# A nanobody against a winged-helix response regulator

A surface that mixes exposed hydrophobic groups with charges asks two things of a binder: it must cover the former and find partners for any of the latter that it takes out of water. This was the problem posed by a two-component transcriptional regulator of the winged helix family, from Pseudomonadota. One of its helices displayed leucine, tyrosine and methionine among acidic residues, with an arginine nearby.

Target sequence: MFQIVTNDPVCPAAINNSKINKSMHKSEDTQRILIVDDDCALRELVTDYLSMSGFLVFTAGDGQSMRAVLNEHSVDLVVMDLMLPGEDGLSLLRWLREQHGPPVIIVSARGDEVDRVVGLEMGADDYLAKPFGPRELLARIRAVIRRSSEPETGVEEKVLAFGPFRLHLNSHVMSRDGAEVPLTFGEFNLLRVFLEHANQVLSRDHLISLLKGYERSPYDRSIDVRVTRLRRKIEPKPDSPVYLRTVWGEGYLFTPRGDENP

Starting nanobody: QVQLVESGGGLVQPGGSLRLSCAASGITIDDYLGGWYRQAPGKQRELVARSADPDLTIYADSVKGRFTISRDNDKSTVYLQMNSLKPEDTAVYYCNILLTDEESGRGYSSWGQGTQVTVSS

Predicted structure:
């Protein structure tokens, strides 16, 4: 049974998610995310998506609830809307930084450039504009958690490159000619595996084995869907791929050089 | 405004199959979470299945391996294929869609009116 933990008195009460935690066997490796937003339906959407993606999710609708959750639970990352009832989000961000709390992604409405700049200068680890998709949020969560778990000294942005693309391993971001190209977590992982095994034909079983280093439960049919979606994002013509090719009867082949004779 | 219409419920013998459909209107983006819940008499509504995309799904333990959630984004329709039905599956089944509004960024949770599934003993 899928349940949401919440301390928000203005939303319908949620049943404790203890059964979900047991069924997922999320021990010490489970990342704990706190979502702070007064929008009940948005919290539910994000909670469901992140929980399906392997996180333990807590929610709060205001600053008081946020503090209560942080006092009761260990949290690895906070996603916080700047527009909250009562105490504003920038004040909460300041409080959180003074407590040496977990990393923070701030969320604000489109066009609030001032709040974004101020929030990042006050120590937010990333920014996300509304409206956003849950896939983009997941990618930013993964990137922030990875950065905060690595030593600051010796932080070299590890980059895998092909054509105009740069895949930034620490931040979980892909760029094309310097502009960000959004990838889902699954798309990122698959492309990473292909780049790490460039010019090798990889069967679906082999791809699943390699993906286990990055994901909880990869399975055969998700590979083909991800390949299709990746081609739409990296291929000049998805129907005639030059990077991510099918080798019929054997699997997939990634050729970073693409067409050697452009 | 999102409107949901469920269909496909009915009376079936144990071991039988049904396919529920949830047609959504008013959705302007494909980035939504589809889901099915059920509520038996005297019990709380419980999650049956949730889907974000074809490879990101979750099922209640009681239906895992028997039920399959799927979606057709071209028709904005969410399906629940129910196989090997048991009397314990008797309930009203509700479709649920979670999405964000493209303009405001607000979340919406929309529910259908429900369709009855009865598995006769």
């Amino acid at each position: 049974m899928f349940q949401i933990v919440t301390n928000d008195p203005v939303c319908p009460a949620a049943i404790n998610n203890s059964k979900i935690n047991k069924s997922m066997h999320k021990s010490e490796d489970t990342q704990r995310i706190l979502i702070v937003d007064d929008d009940c339906a948005l919290r539910e959407l994000v909670t469901d998506y992140l929980s399906m993606s392997g996180f333990l999710v807590f929610t709060a609708g205001d600053g008081q609830s946020m503090r209560a959750v942080l006092n009761e639970h260990s949290v690895d990352l906070v996603v916080m809307d700047l527009m909250l009832p009562g105490e504003d989000g920038l004040s909460l961000l300041r409080w959180l930084r003074e407590q040496h709390g977990p990393p923070v992604i701030i969320v604000s409405a489109r066009g609030d450039e001032v709040d974004r700049v101020v929030g990042l200068e006050m120590g937010a680890d990333d920014y996300l504009a509304k409206p956003f998709g849950p896939r983009e949020l997941l990618a930013r969560i993964r990137a922030v958690i990875r950065r905060s778990s690595e030593p600051e000294t010796g932080v070299e942005e590890k980059v895998l490159a092909f054509g105009p693309f740069r895949l930034h391993l620490n931040s979980h971001v892909m760029s094309r000619d310097g502009a960000e190209v959004p990838l889902t977590f699954g798309e990122f992982n698959l492309l990473r595996v292909f780049l790490e095994h460039a010019n090798q034909v990889l069967s679906r079983d082999h791809l699943i084995s390699l993906l286990k280093g990055y994901e909880r439960s990869p399975y055969d049919r998700s590979i083909d869907v991800r390949v299709t979606r990746l081609r739409r994002k990296i291929e000049p013509k998805p129907d005639s791929p030059v990077y991510l090719r099918t080798v019929w009867g054997e699997g997939y082949l990634f050729t970073p050089r693409g067409d050697e004779n452009p | 405004q999102v409107q949901l219409v469920e269909s496909g419920g009915g009376l079936v013998q144990p071991g039988g199959s049904l396919r529920l459909s949830c047609a959504a209107s008013g959705i302007t983006i494909d980035d939504y979470l589809g889901g099915w819940y059920r509520q038996a008499p005297g019990k709380q509504r419980e999650l049956v299945a949730r889907s974000a995309d074809p490879d990101l799904t979750i099922y209640a333990d009681s239906v895992k391996g028997r039920f399959t959630i799927s979606r057709d984004n071209d028709k904005s329709t969410v399906y629940l294929q129910m196989n090997s039905l048991k009397p314990e599956d008797t309930a009203v089944y509700y479709c649920n869609i979670l999405l964000t509004d493209e303009e405001s960024g607000r979340g919406y949770s929309s529910w259908g009116q429900g369709t009855q599934v009865t598995v006769s003993s």

All structures and outcomes here were computed, so statements about binding reflect the predicted quality of an interface and were never tested by experiment. Residues are numbered sequentially along each chain, without an antibody numbering scheme.

In the starting model, the binder's Leu33, Ala52, Leu56, Ile58 and Leu98 covered the target's Leu45, Tyr49 and Met52. The binder's Arg50 paired with target Asp48, and its Asp31 and Asp53 with target Arg135. Each variant was made from, and compared with, the best design so far, called the parent.

## CDR3 and the helical face

If edited by I58L/G107E, the binder was predicted to bind far less strongly. Its Ile58 had packed against target Met52, and the backbone of its Gly107 had hydrogen-bonded to target Asp39, but the variant could not be placed with confidence. A glutamate beside that aspartate may have been repelled, although the reshaped side chain at 58 could also have contributed.

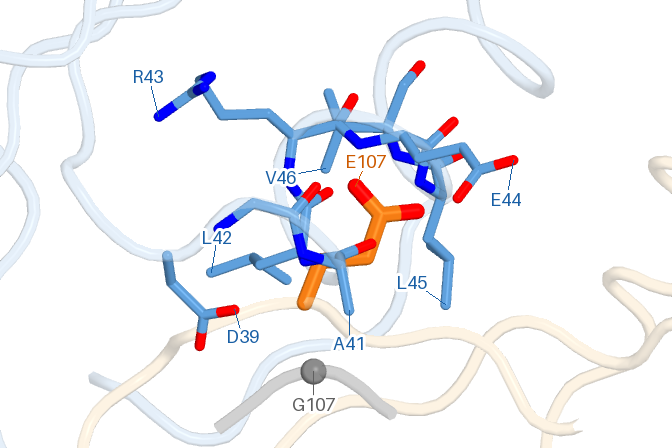
G107E laid onto the parent's pose near target Asp39, Ala41 and Leu42, with the old side chain in gray, the new one in orange and target residues in blue. Each close-up shows one of several predicted models, with close polar atoms joined by dashes; only those that persist from model to model count as bonds in the text.

Assuming the binder acquired T100V, the complex was expected to be more stable. Its Thr100, in CDR3, had only grazed the target's Leu42, Leu45 and Phe132; valine added a light touch on Pro131, and the pose shifted. Trading a hydroxyl for a methyl may have suited these nonpolar neighbours, though such faint contacts explained little. This variant became the parent.

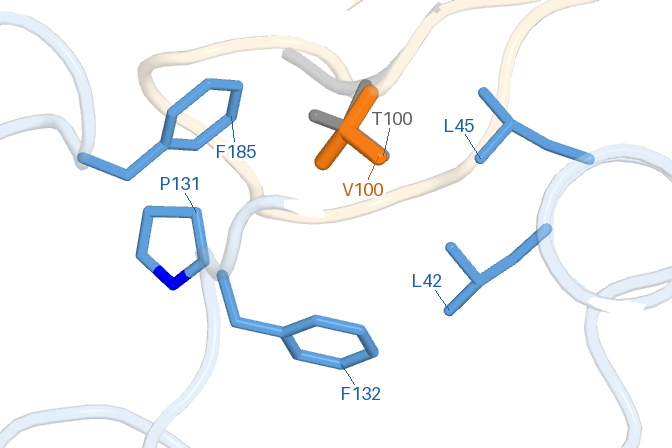
T100V, with the old binder laid onto the new pose, beside target Leu42, Leu45, Pro131 and Phe132.

Against that parent, A52S/V100I was predicted to leave a far poorer binder. No reliable pose remained. The binder's Ala52, in CDR2, had rested on target Tyr49, where serine would bring a hydroxyl against the ring, while isoleucine at 100 needed more room than valine. Either could have been responsible.

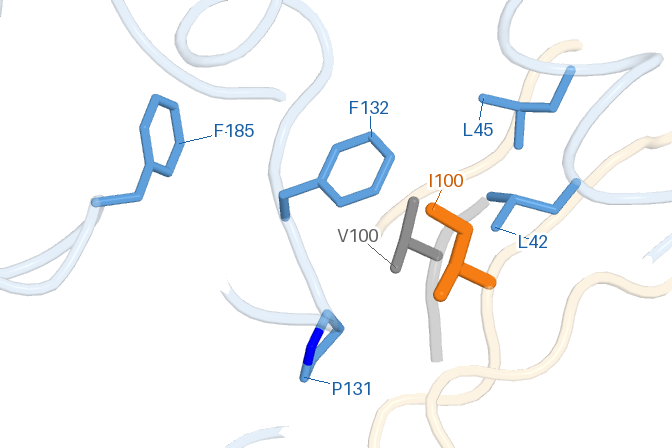
V100I near target Leu42, Leu45, Pro131 and Phe132.

With D30V/R50G, the binder was predicted to hold the target far less strongly. Its Asp30 had made no lasting contact, whereas its Arg50 had by now formed salt bridges with both Glu44 and Asp48 of the target and lain against Met52. The variant had no dependable pose. Glycine could supply neither charge nor packing, which made R50G the likelier cause.

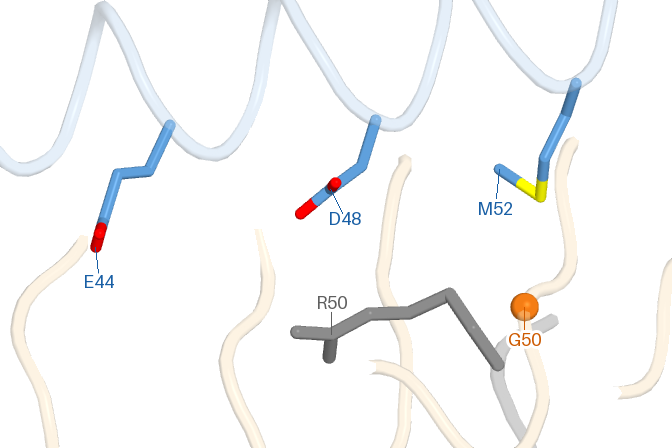
R50G opposite target Glu44, Asp48 and Met52.

## The Pro131 loop and the CDR1 rim

Once the binder carried E102M, the modelled complex was about as stable as before. Its Glu102, in CDR3, had brushed the target's Arg110 and Pro131; in a shifted pose, methionine packed properly against the proline. A flexible nonpolar chain suited that ring, but the contact brought no clear gain, and the edit was not kept.

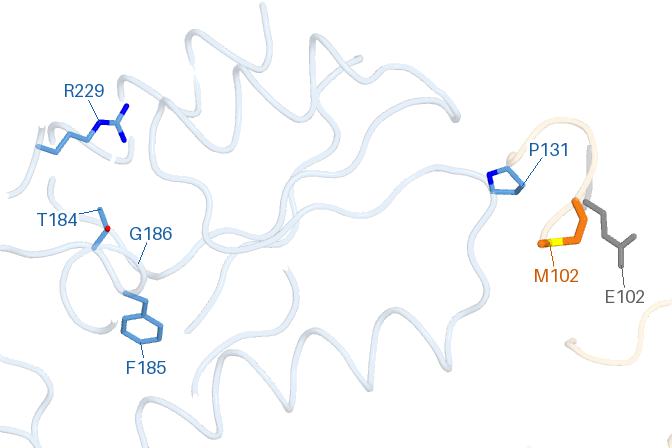
E102M beside target Pro131, Thr184 and Phe185.

Relative to the parent, I27L left predicted binding essentially unchanged. The pose moved, but neither isoleucine nor leucine at this CDR1 position held a contact with the target. The exchange of isomers was not carried forward.

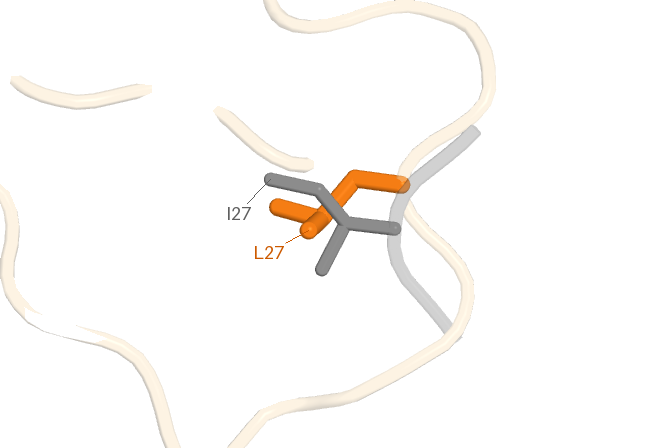
I27L, with the old binder laid onto the new pose and no target residue close enough to be drawn.

If given I29T/E102M, the binder was expected to bind about as strongly as the parent. Its Met102 again settled on target Pro131 as the pose shifted, and CDR1 position 29 had no steady partner as either isoleucine or threonine. Added polarity there seemed to be tolerated, and the parent stayed as it was.

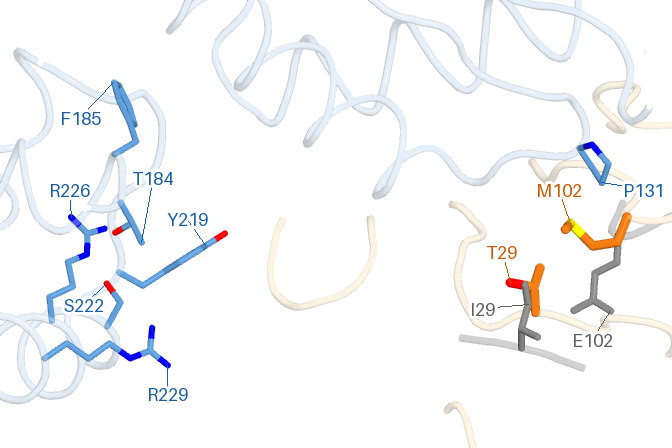
I29T/E102M, with target residues including Pro131, Phe185, Tyr219 and Arg229.

On acquiring R50Y/G105K, the binder was predicted to form a far less stable complex. No trustworthy pose emerged. Tyrosine could not reproduce the salt bridges from the binder's Arg50 to target Glu44 and Asp48. The binder's Gly105 had also skimmed the target's Asp39, Leu42, Lys130 and Pro131, where lysine might have met crowding or like charge. Both variants lacking Arg50 thus fared badly, though each carried a second edit.

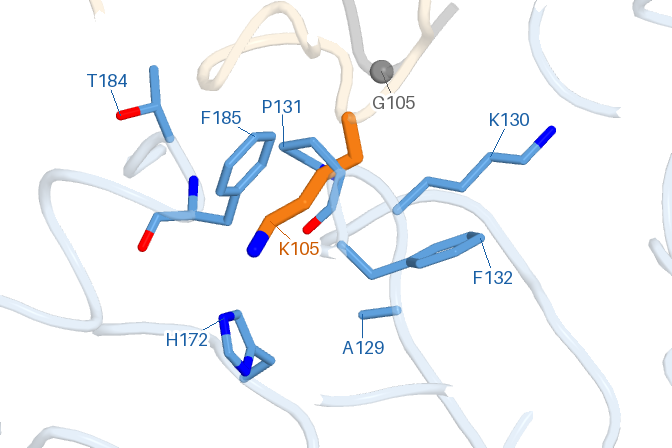
G105K laid onto the parent's pose near target Lys130, Pro131 and Phe132.

Compared with the parent, L99Y/E102M was predicted to make a better binder. Its Tyr99, like the leucine before it, only grazed target Leu45, while its Met102 packed on Pro131. The pose shifted, and the binder's Leu33 lost contact with target Met52. Since E102M alone had changed little, the gain probably required Tyr99, by itself or with the methionine, but the contacts did not show why. Both edits passed into the new parent.

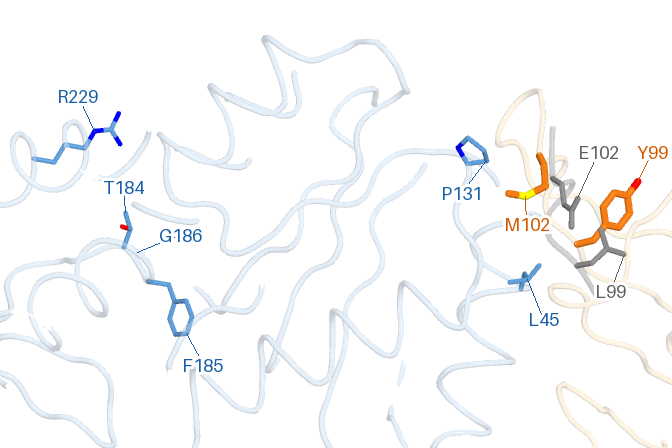
L99Y/E102M, with target Leu45, Pro131 and Phe185 among the residues drawn.

## Around Asp39, Leu45 and Arg135

If edited by Y59F/G107R, the binder was predicted to bind far less strongly. Its Tyr59 had had no stable contact, its Gly107 had still hydrogen-bonded through the backbone to target Asp39, and the variant could not be confidently positioned. Variants with either charge at 107 had now fared badly. This suggested a need for glycine's small size or backbone freedom, although neither substitution was tested alone.

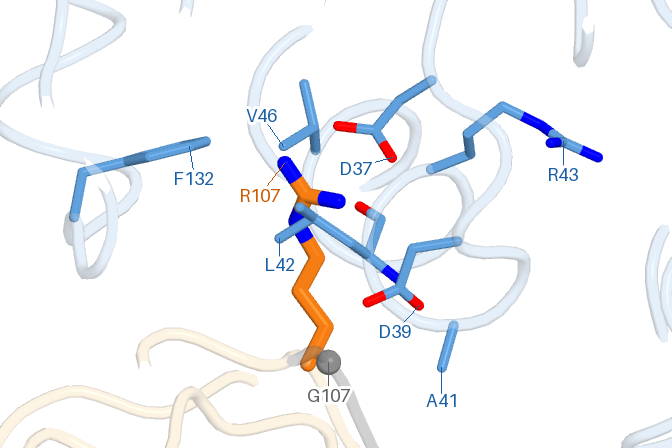
G107R laid onto the parent's pose near target Asp37, Asp39 and Leu42.

Assuming the binder took on L98V/Y99F, the complex was expected to be far less stable. Its Leu98 had packed on target Glu44 and Leu45; valine met Ala41 and Leu45 instead, and Phe99 still only grazed Leu45. As the pose shifted, the binder's Leu33 lost target Tyr49 and its Arg50 lost Met52. The shorter side chain at 98 may have unseated the central packing, but the missing hydroxyl at 99 could also have mattered.

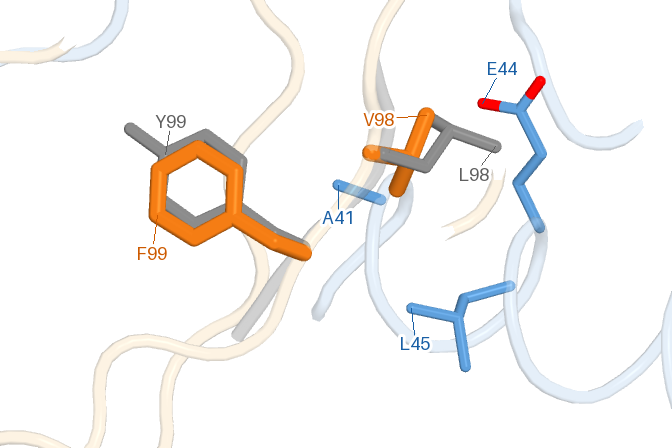
L98V/Y99F, with the old binder laid onto the new pose, against target Ala41, Glu44 and Leu45.

Against the parent, D31E/R106K left the binder about equal in predicted affinity. Its Asp31 was by then packing on target Gly133 and Pro134, and the longer glutamate also reached Arg135 in a shifted pose. Lysine at binder position 106 brushed target Asp39 as arginine had. Both edits conserved charge, which may explain the tolerance; neither was kept.

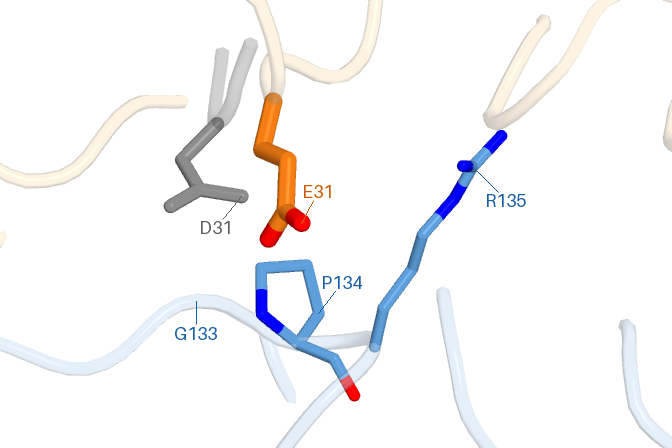
D31E beside target Gly133, Pro134 and Arg135.

With T28D, the binder was predicted to bind about as strongly as before. Its Thr28 had lacked a steady partner, but in a shifted pose both Asp28 and Asp30 formed salt bridges with the target's Arg221 and Arg229, and Asp31 packed on Arg135. Ion pairs at a rim often barely repay the cost of shedding water, which may be why these added so little. The parent was retained.

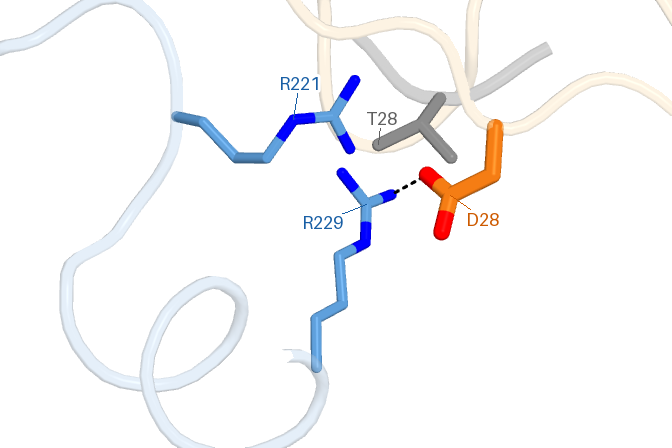
T28D, with the old binder laid onto the new pose, facing target Arg221 and Arg229.

Once the binder acquired L33H, the modelled complex was far less stable. Its Leu33, in CDR1, had packed on the target's Leu45, Asp48 and Tyr49. Histidine kept contact with Leu45 and Tyr49 and hydrogen-bonded to Asp48, against which the binder's Arg50 now also packed as the pose moved. The new bond apparently could not compensate for placing a flat, polar ring on a largely hydrophobic patch.

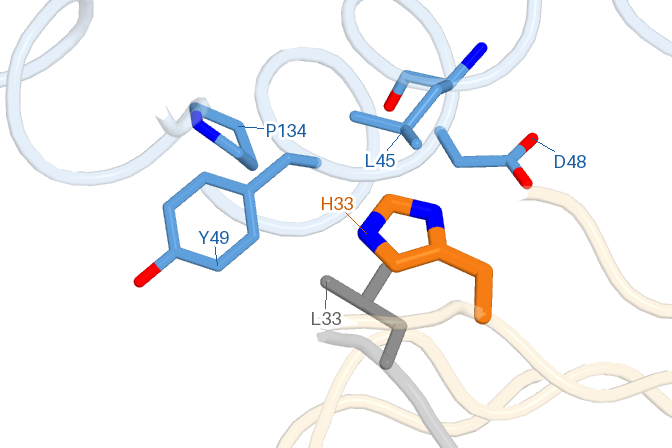
L33H among target Leu45, Asp48, Tyr49 and Pro134.

## Met52 and the neighbouring surfaces

Relative to the parent, L56W/S109P was predicted to leave a far poorer binder. Its Leu56, in CDR2, had packed on target Met52, and its Ser109, in CDR3, had lightly touched Ala41 and Glu44. The variant had no convincing pose. Tryptophan may have been too bulky, or proline may have distorted the loop; the two effects could not be separated.

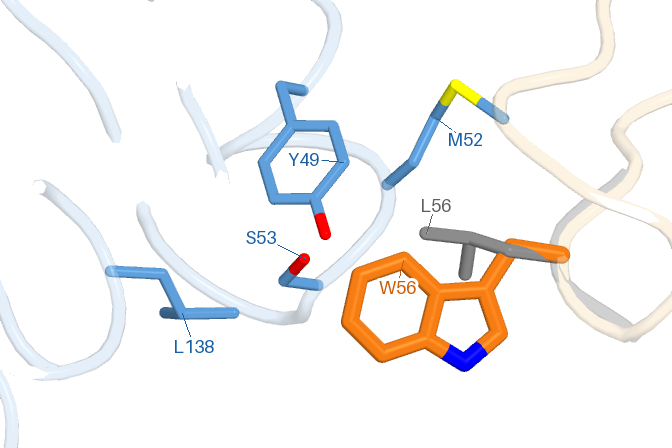
L56W laid onto the parent's pose near target Tyr49, Met52 and Ser53.

If edited by I29T/I58Y, the binder was expected to bind more strongly. Its residue 29 remained without a steady contact. Its Ile58 had packed on the target's Phe2, Ile4 and Met52, whereas Tyr58 packed on Ile20 and Met52, and in the shifted pose the binder's Arg50 also reached Ile20. The broad ring plausibly spanned these two hydrophobic side chains. I29T had seemed neutral earlier, so Tyr58 was the likelier source of the gain, though it was never tested alone. This variant became the parent.

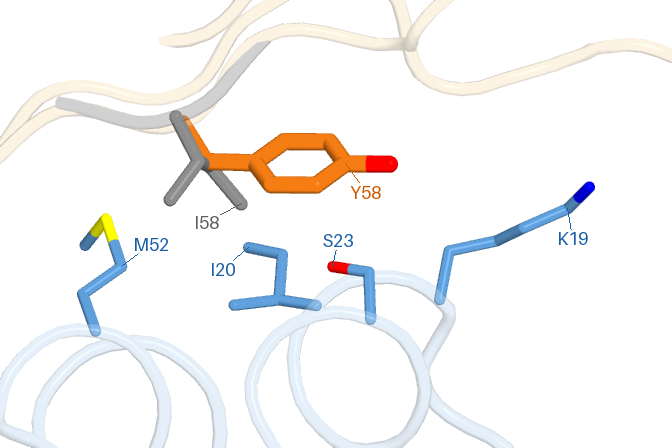
I58Y, with the old binder laid onto the new pose, beside target Lys19, Ile20, Ser23 and Met52.

Assuming the binder acquired T29S/V100T, the complex was predicted to be about as stable as before. Its Ser29 found no lasting partner, and its Thr100 grazed the same target residues as valine: Leu42, Leu45, Pro131 and Phe132. The earlier advantage of valine therefore seemed to depend on context. Neither edit was kept.

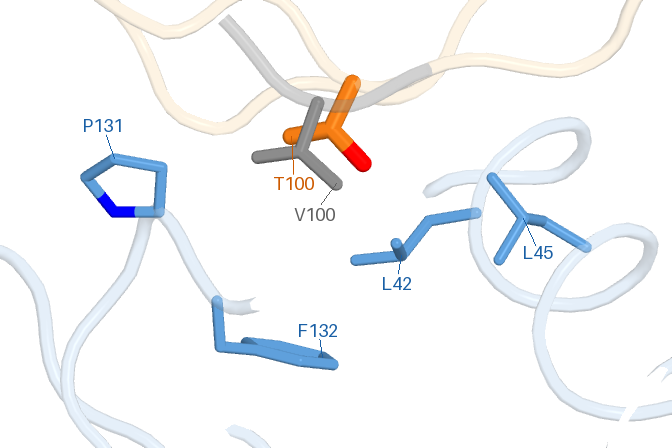
V100T near target Leu42, Leu45, Pro131 and Phe132.

## What the site favored

The best design carried I29T/I58Y/L99Y/V100/M102 as its only departures from the starting positions, that is, the edits I29T, I58Y, L99Y, T100V and E102M. Its interface was modelled with confidence, and it was predicted to bind far better than the starting nanobody.

Final nanobody: QVQLVESGGGLVQPGGSLRLSCAASGITTDDYLGGWYRQAPGKQRELVARSADPDLTYYADSVKGRFTISRDNDKSTVYLQMNSLKPEDTAVYYCNILYVDMESGRGYSSWGQGTQVTVSS

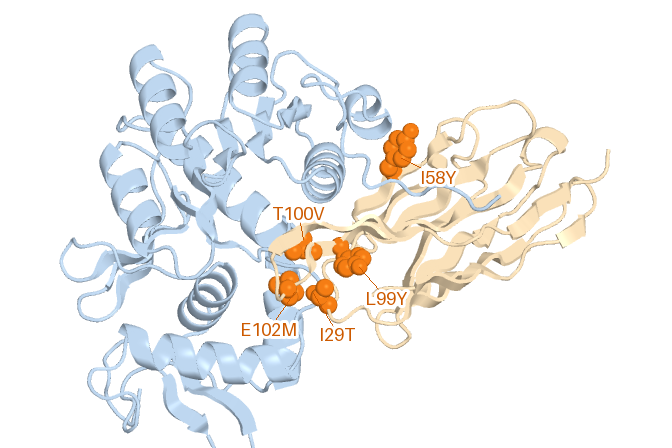
The whole final complex, with the target in pale blue, the binder in pale orange and side chains that differ from the start as orange spheres.

The predictions favored nonpolar cover for the target's Leu45, Tyr49 and Met52, supplied by the binder's Leu33, Ala52, Leu56 and Leu98, with Tyr58 and framework Leu47 extending it to target Ile20. They favored charges with close partners: the binder's Arg50 against target Glu44 and Asp48, and its Asp53 against Arg135. In CDR3 they favored Gly107 for the backbone bond to target Asp39, and Tyr99 together with Met102, the latter resting on target Pro131. Position 100 finally accommodated either valine or threonine.

They argued most directly against histidine at binder position 33. Through paired edits only, they also cautioned against replacing Arg50 or Gly107, shortening Leu98, or adding bulk at 56. Extra salt bridges at the CDR1 rim brought no clear predicted benefit, so the preferred binder preserved close central packing and extended it onto adjoining hydrophobic surface.